# Antibody Fv variants against Pasteurella multocida PM0491

The target, uncharacterized protein PM0491: MQLVFSYIEHKSQVIPVCFWKENHQLHPLTGYLNDPMGGLNYFAFLDKVLSMLRDEDIQQGDISSNSWGVEIHGDQVYFCFLFAQEDTSLHFALSRAVLIDILVLWLAFRSQKPVAGYQEVLSFAEA

The starting Fv: VH: QVQLVQSGAEVKKPGASVKVSCKASGYTFTSYPIHWVRQAPGQGLEWMGYIKPANGQTKYNEKFRGKATMTSDTSASTAYMELSSLRSDDTAVYYCARTAKYYYAFYYWGQGTTVTVSS VL: DIVMTQSPSTLSASVGDRVTITCKASQDVNKLLAWYQQKPGKAPKLLISDATKLRSGVPSRFSGSGSGTEFTLTISSLQPDDFATYFCQQDLFYPWTFGQGTKLEIK

The two are predicted to dock like this:
């Protein structure tokens, strides 16, 4: 599966978005990456999330965004949609190490100068 | 405990090639990329790239594209880096390295392999 | 490529001194910065990851600070074992890049 990071023009702003190359439907991972954390700026949110994921002493932890419940359980991370938690089609699990890799790449992408139409395509194996 | 043990020093002539090995032990070999780092005499460190043993995926620093080829043998828990068309400025110590858990900093290093290219 | 520039290139100091080494990145690298110590003929040794996280087995006299583009490594009271070359490294952007090194010498 291929994850796409893209800068797009929206309402006269150039903003970063994340989506799956072959399926643009709502997905927990891309939903989470696109979802800001309340009143925090997005870089502060990523810093907090990465800090928690990288702390080996944290075996359980809450790294939820506004719309996505995301929980650390050992070496795995579990996702649900907070506004329909019983909807199992929106449950997702990912390796903690793989999520760290994705979030670091997302941080690097968002740390670049926004240029509409610029994209990076990532290939990874879910583990 | 995690160990990375590299092959011994090599002396080569310009135009030759050399293949450096890095044997890993003390962890699941396929769980971490093996990175390669170069240090020319009296110089700083240069990241060359990595290989992911689980699927053979590589990423190269563009500076070393065409010069270095990274491979691995999962049955031997060993990573390899081949340098082709050697020149005198390829003379360096070459390290393999592995990251800490959840961090990208290199916590584990091989002892280094000195490659000397002389006419 | 992200250029990592260390200051100073060479530093002379005495045992017991407080020493600071700086590292400047050509772009914002957030906190994805590591510090290494290297002695002649040896592989580098990781001291600090993520700008401030002291690694297990590293003496508490070592500390790191900074984020974004400017970072510091501090040795609070220099010991004989600390005379070495120090490197910073960013690991946010590929290719990962190192500073040119700071050689810490006995005065």
């Amino acid at each position: 599966m291929q994850l796409v990071f893209s800068y797009i023009e929206h309402k006269s702003q150039v903003i970063p978005v994340c989506f799956w190359k072959e399926n643009h439907q709502l997905h927990p991972l891309t939903g989470y990456l696109n979802d800001p954390m309340g009143g925090l700026n997005y870089f502060a949110f990523l810093d907090k999330v990465l800090s928690m994921l990288r702390d080996e002493d944290i075996q359980q932890g809450d790294i939820s965004s506004n719309s996505w419940g995301v929980e650390i359980h050992g070496d795995q991370v579990y996702f649900c949609f907070l506004f329909a938690q019983e909807d199992t089609s929106l449950h997702f699990a990912l390796s903690r190490a793989v999520l760290i890799d994705i979030l670091v790449l997302w941080l690097a992408f968002r740390s670049q100068k926004p240029v509409a139409g610029y994209q990076e395509v990532l290939s990874f194996a879910e583990a | 405990q995690v160990q990375l043990v590299q092959s011994g020093a090599e002396v080569k002539k310009p135009g030759a090639s050399v293949k450096v090995s890095c044997k890993a032990s003390g962890y699941t070999f396929t769980s971490y990329p093996i990175h390669w780092v170069r240090q020319a005499p009296g110089q700083g460190l240069e990241w060359m790239g990595y290989i992911k043993p689980a699927n053979g995926q590589t990423k190269y620093n563009e500076k070393f594209r065409g010069k270095a080829t990274m491979t691995s043998d999962t049955s031997a828990s060993t990573a390899y880096m081949e340098l082709s068309s050697l020149r005198s400025d390829d003379t360096a110590v070459y390290y393999c390295a592995r990251t800490a858990k959840y961090y990208y900093a290199f916590y584990y290093w091989g002892q280094g392999t000195t490659v000397t290219v002389s006419s | 490529d992200i250029v990592m520039t260390q200051s100073p290139s060479t530093l002379s100091a005495s045992v017991g001194d407080r020493v600071t080494i700086t590292c400047k990145a050509s772009q914002d690298v957030n906190k994805l910065l590591a510090w290494y110590q290297q002695k002649p003929g040896k592989a580098p040794k990781l001291l600090i990851s993520d700008a401030t996280k002291l690694r297990s087995g590293v003496p508490s006299r070592f500390s790191g600070s900074g984020s974004g583009t400017e970072f510091t490594l501090t040795i609070s009271s220099l010991q004989p074992d600390d005379f070495a070359t120090y490197f910073c490294q960013q690991d946010l952007f590929y290719p990962w890049t190192f500073g040119q090194g700071t050689k810490l010498e006995i005065k």

H: and L: mark the binder's heavy and light chains, and unprefixed residues are the target's. Numbering runs sequentially along each chain, not by an antibody scheme.

The site is mostly helical, with a hydrophobic stretch (I100, V104, L107, A108) beside R54 and several acidic residues. All structures and effects here come from a prediction model, and real binding may differ.

## Trial 1: L:L92F

L:L92, in CDR-L3, rests against L107 and A108. Bearing phenylalanine, the binder is predicted to bind about as strongly as the start. The ring also reaches V104, to no evident benefit, so leucine stays.

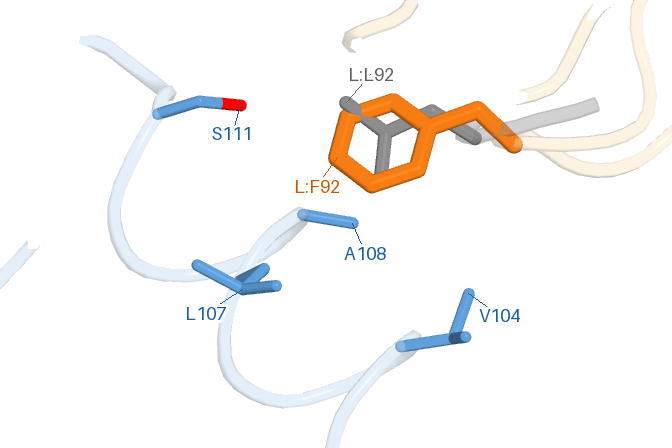
L:L92F with V104, L107, A108 and S111, showing the old side chain gray, the new orange and the target blue. The close-ups each come from a single predicted structure, whose polar contacts are dashed; the text counts only contacts that most of the models share.

## Trial 2: L:L32I

L:L32, in CDR-L1, contacts V104. On this prediction, isoleucine would make binding weaker. It loses V104 and only grazes R54, perhaps because its beta-branched shape fits poorly. The edit is dropped.

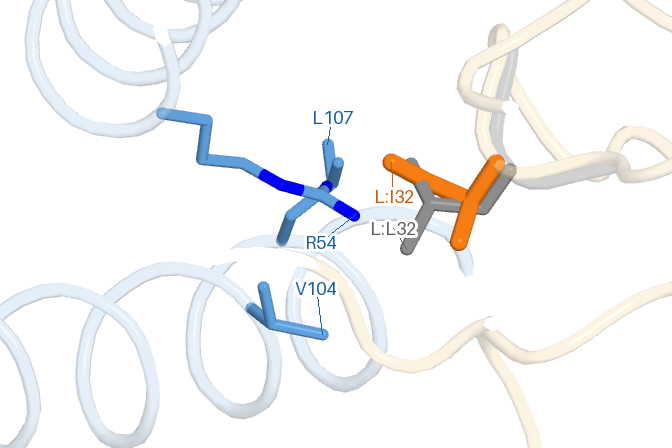
L:L32I with R54, V104 and L107.

## Trial 3: H:Q57E

H:Q57, in CDR-H2, just brushes S123. The model says glutamate leaves the interface about as strong. The contact remains marginal, so the charge probably has little to act on. Glutamine stays.

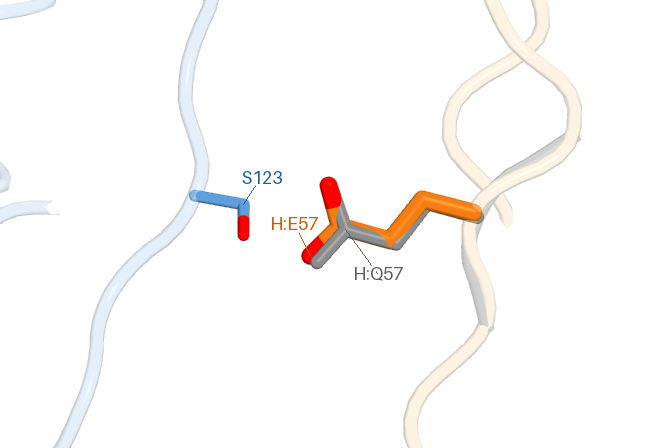
H:Q57E beside S123.

## Trial 4: H:Y102Q

H:Y102, in CDR-H3, lies against R54, E56, R96, A97 and I100, with a hydrogen bond to D75 and a backbone one to R54. With glutamine, the binder is expected to bind less strongly. Much of the packing survives, but the hydrogen bonds go, a likely cause. Tyrosine stays.

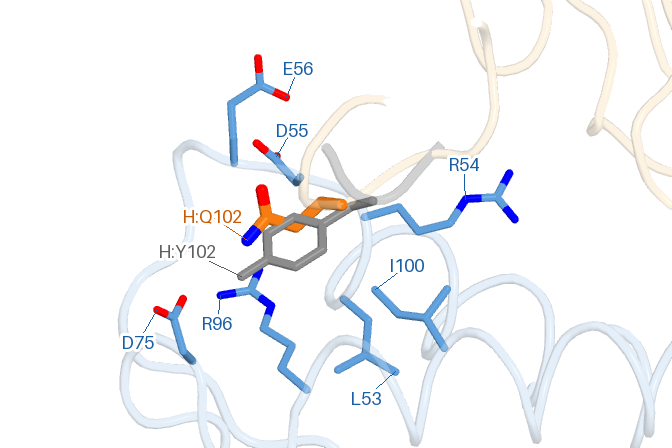
H:Y102Q among R54, E56, D75, R96 and I100.

## Trial 5: L:L32F

Phenylalanine replaces the leucine touching V104. Predicted binding is essentially no different. The ring keeps V104 and adds R54 and L107, but CDR-H3 gives up some packing, which may offset that. The start remains the running best.

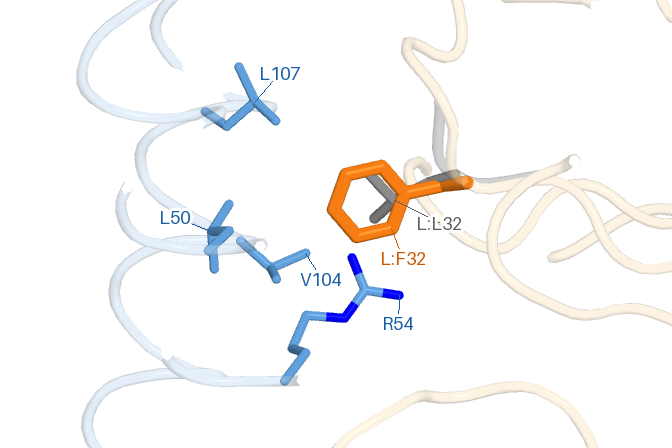
L:L32F with L50, R54, V104 and L107.

## Trial 6: L:N30S

L:N30, in CDR-L1, leans on L107. The model says serine strengthens the interface. It hydrogen-bonds to D47, plausibly a better partner for a polar side chain than leucine. Elsewhere, L:L32 reaches R54 and L:R55 pairs with E56. This becomes the running best.

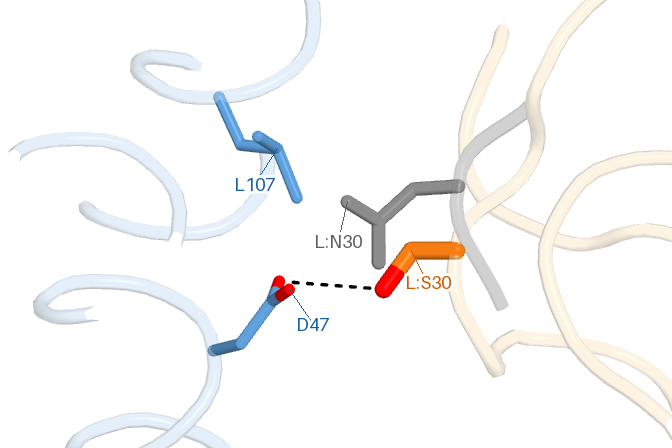
L:N30S with D47 and L107.

## Trial 7: L:D50Q and L:F93H

L:D50, in CDR-L2, forms a salt bridge with R54, while L:F93, in CDR-L3, covers A108 and S111. Bearing both substitutions, the binder is predicted to bind far less strongly. Neutral L:Q50 hardly meets R54, the more polar L:H93 keeps only A108, and L:R55 loses E56. Lost charge pairing is a plausible cause, but the edits are not tested separately. Neither is kept.

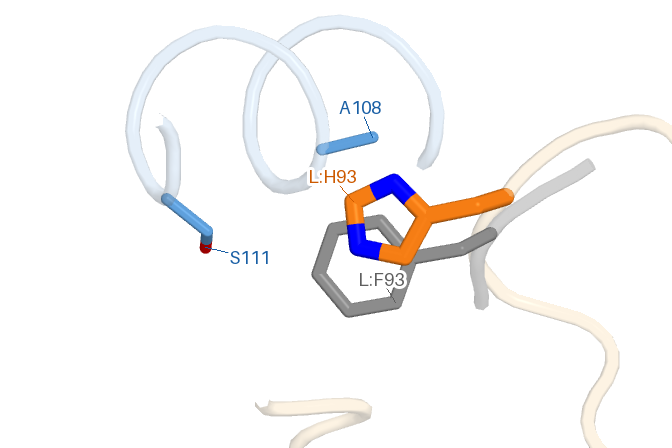
L:F93H with A108 and S111.

## Trial 8: L:L32F with L:S30 in place

L:L32 now touches both R54 and V104. On this prediction, phenylalanine would leave binding much the same. It adds L107, and H:Y103 engages R54, yet the extra contacts bring no clear advantage. Leucine stays.

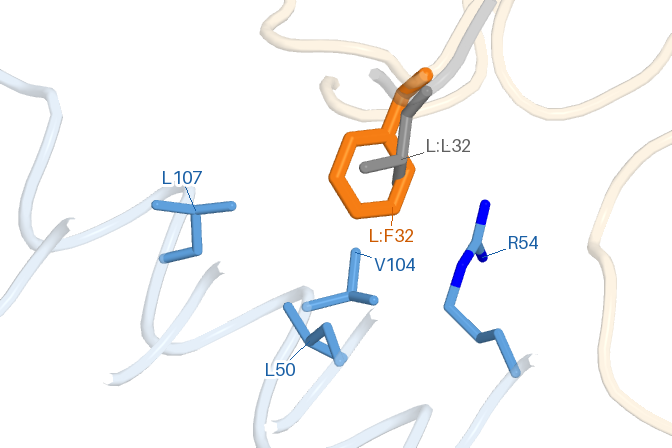
L:L32F among L50, R54, V104 and L107.

## Trial 9: H:Y32F and H:Y103T

H:Y32, in CDR-H1, has no persistent target contact, and H:Y103, in CDR-H3, only skims R54 and E56. The model says the pair strengthens the interface. H:F32 remains off the target and H:T103 grazes R54, while L:K53 gains a salt bridge to D57. The effect may be indirect, and neither edit can be credited alone. Both join the running best.

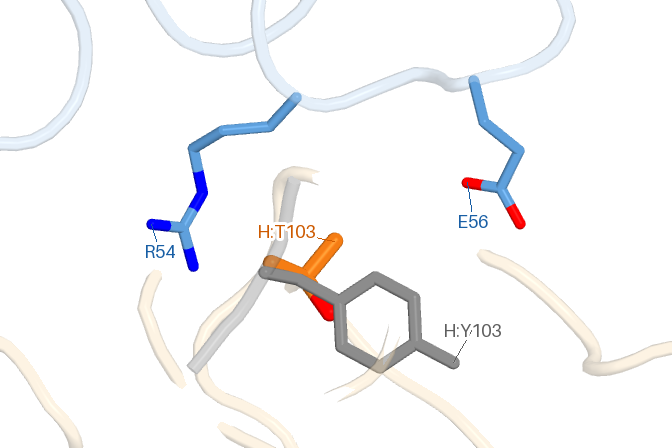
H:Y103T with R54 and E56.

## Trial 10: H:T103S

H:T103 makes only glancing contact with R54. With serine, the binder is expected to bind with similar strength. Serine is equally peripheral, suggesting that threonine's methyl matters little. The running best is unchanged.

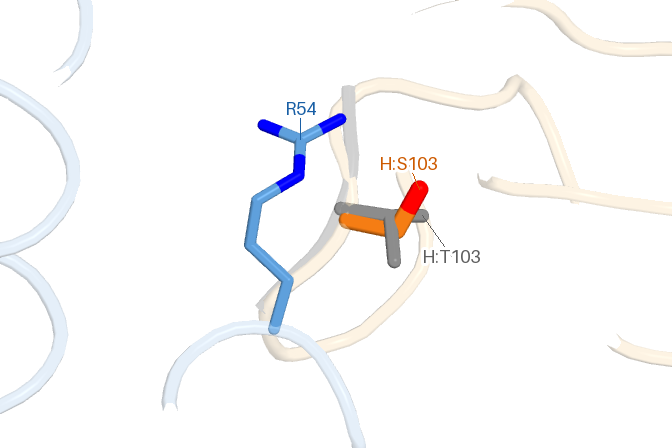
H:T103S beside R54.

## Trial 11: H:P53A

H:P53, in CDR-H2, makes no lasting contact with the target. On this prediction, alanine would make little difference to binding. It does not engage the target either, which probably explains the tie. Proline stays.

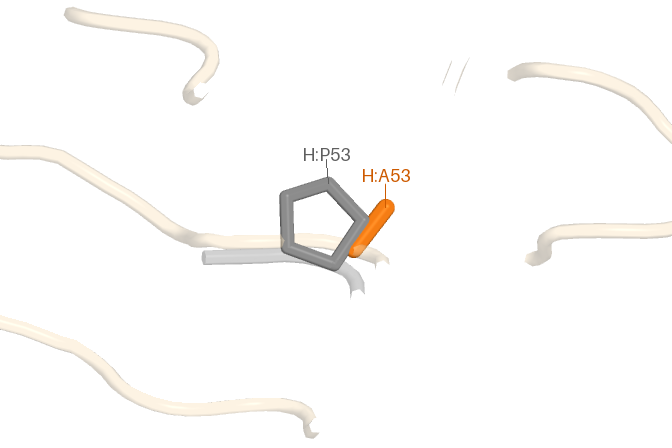
H:P53A, with no target residue near enough to draw.

## Trial 12: H:T103N

Asparagine replaces the threonine at the edge of R54. The model says interface strength is roughly preserved. Asparagine also just brushes R54, and packing gained elsewhere may balance lost salt bridges to E56 and D57. Threonine stays.

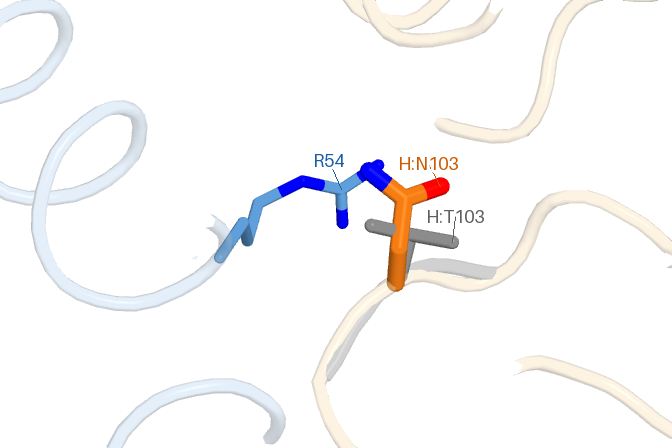
H:T103N beside R54.

## Trial 13: L:D91E

L:D91, in CDR-L3, forms a salt bridge with R54. Bearing glutamate, the binder has about the same predicted affinity. The bridge persists, so the position seems to tolerate a longer acid. Aspartate is retained.

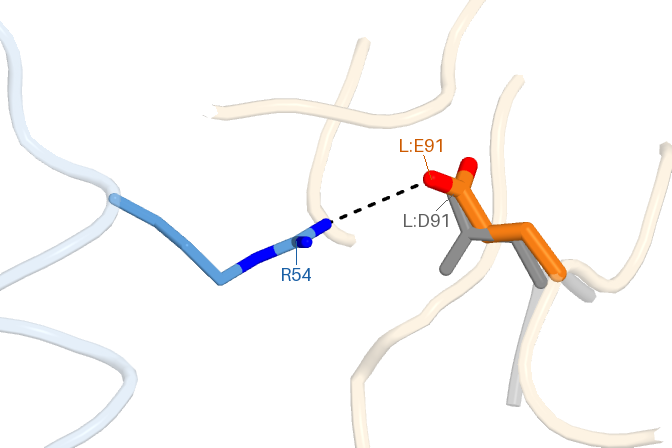
L:D91E with R54.

## Trial 14: L:L32F with L:S30, H:F32 and H:T103 in place

L:L32 still sits against R54 and V104. On this prediction, phenylalanine would make binding weaker. The ring now meets L50 and R54 and leaves V104. H:Y104 also loses V104, and the salt bridges from L:D50 to R54 and L:K53 to D57 break. The bulk tolerated earlier apparently disturbs the interface in this background, so leucine stays.

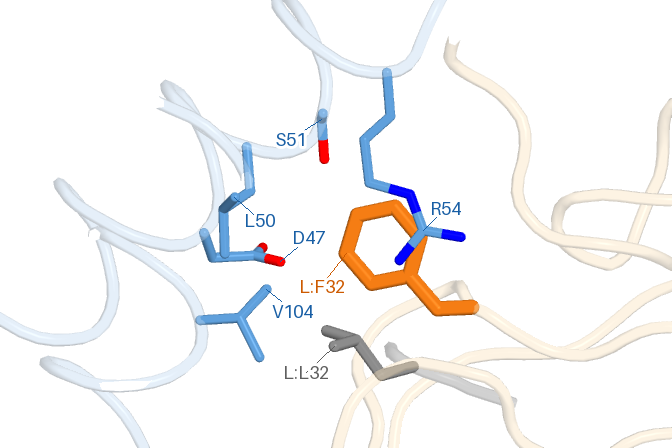
L:L32F with D47, L50, S51, R54 and V104.

## Trial 15: H:Y104H

H:Y104, in CDR-H3, hydrogen-bonds to D101 and rests on V104. The model says histidine leaves the interface about as strong. It keeps both interactions, suggesting that another polar ring can do the job. The edit is not carried forward.

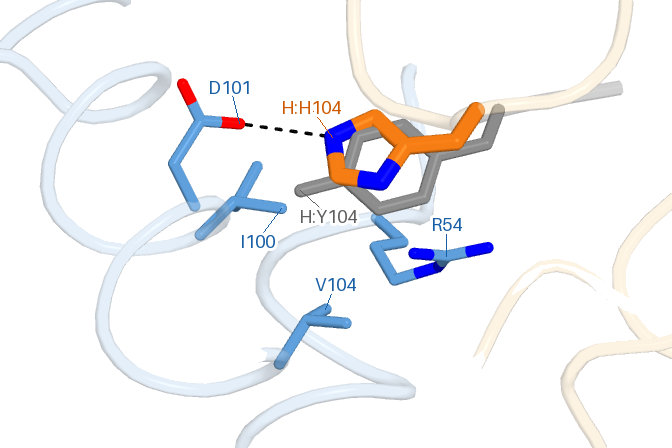
H:Y104H with R54, I100, D101 and V104.

## Trial 16: H:Y102I

H:Y102 nestles among R54, E56, R96 and I100 and hydrogen-bonds to D75. With isoleucine, the binder is predicted to bind far less strongly. D75 and R96 are lost, as are the salt bridges of L:K53. A short, nonpolar side chain probably cannot replace tyrosine's reach and hydroxyl. The edit is dropped.

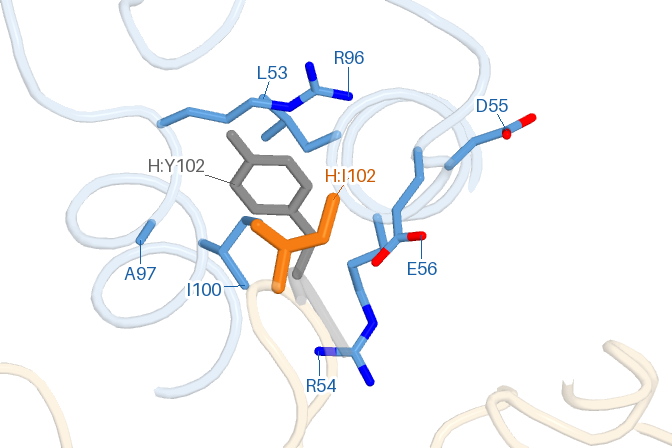
H:Y102I among R54, E56, R96, A97 and I100.

## Trial 17: L:K31F

L:K31, in CDR-L1, scarcely reaches S51. On this prediction, phenylalanine would make binding stronger. The ring lies across D47, L50, S51 and R54, likely covering helix surface that the flexible lysine leaves open. The edit is kept.

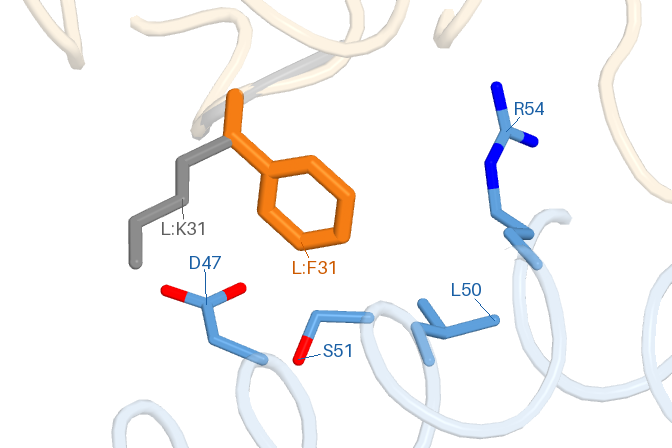
L:K31F with D47, L50, S51 and R54.

## The resulting design

The best design overall carries L:N30S, L:K31F, H:Y32F and H:Y103T. It is predicted to bind far better than the start, and its interface is modelled with confidence.

Its sequence: VH: QVQLVQSGAEVKKPGASVKVSCKASGYTFTSFPIHWVRQAPGQGLEWMGYIKPANGQTKYNEKFRGKATMTSDTSASTAYMELSSLRSDDTAVYYCARTAKYTYAFYYWGQGTTVTVSS VL: DIVMTQSPSTLSASVGDRVTITCKASQDVSFLLAWYQQKPGKAPKLLISDATKLRSGVPSRFSGSGSGTEFTLTISSLQPDDFATYFCQQDLFYPWTFGQGTKLEIK

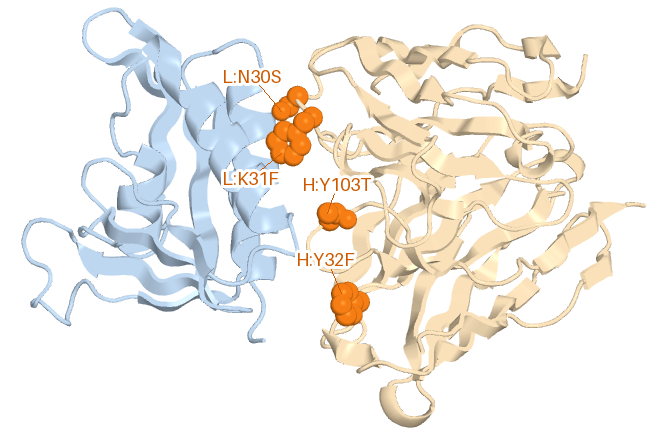
The final complex, with the target pale blue, the binder pale orange and side chains that differ from the start as orange spheres.

## What this target wants from a binder

In CDR-H3, the predictions favor tyrosine at H:102, lying between R54, E56, R96 and I100 and bonding to D75, which also pairs with H:K101. H:104 suits a hydrogen-bonding ring, tyrosine or histidine, facing D101 and V104. H:103 accepts threonine, serine or asparagine about equally.

In CDR-L1, they favor a small hydroxyl at L:30 for D47, an aromatic ring at L:31 along the helix, and leucine at L:32 against R54 and V104. Acids at L:50 and L:91 pair with R54, while L:K53 and L:R55 meet the acidic loop from D55 to D57. L:L92, L:F93 and L:Y94 cover L105, L107, A108 and S111.

The predictions argue against glutamine or isoleucine at H:102, isoleucine at L:32, and L:D50Q combined with L:F93H. Extra bulk is not enough in itself: phenylalanine helps at L:31, where the old side chain is hardly engaged, but is neutral at L:92 and neutral or harmful at L:32.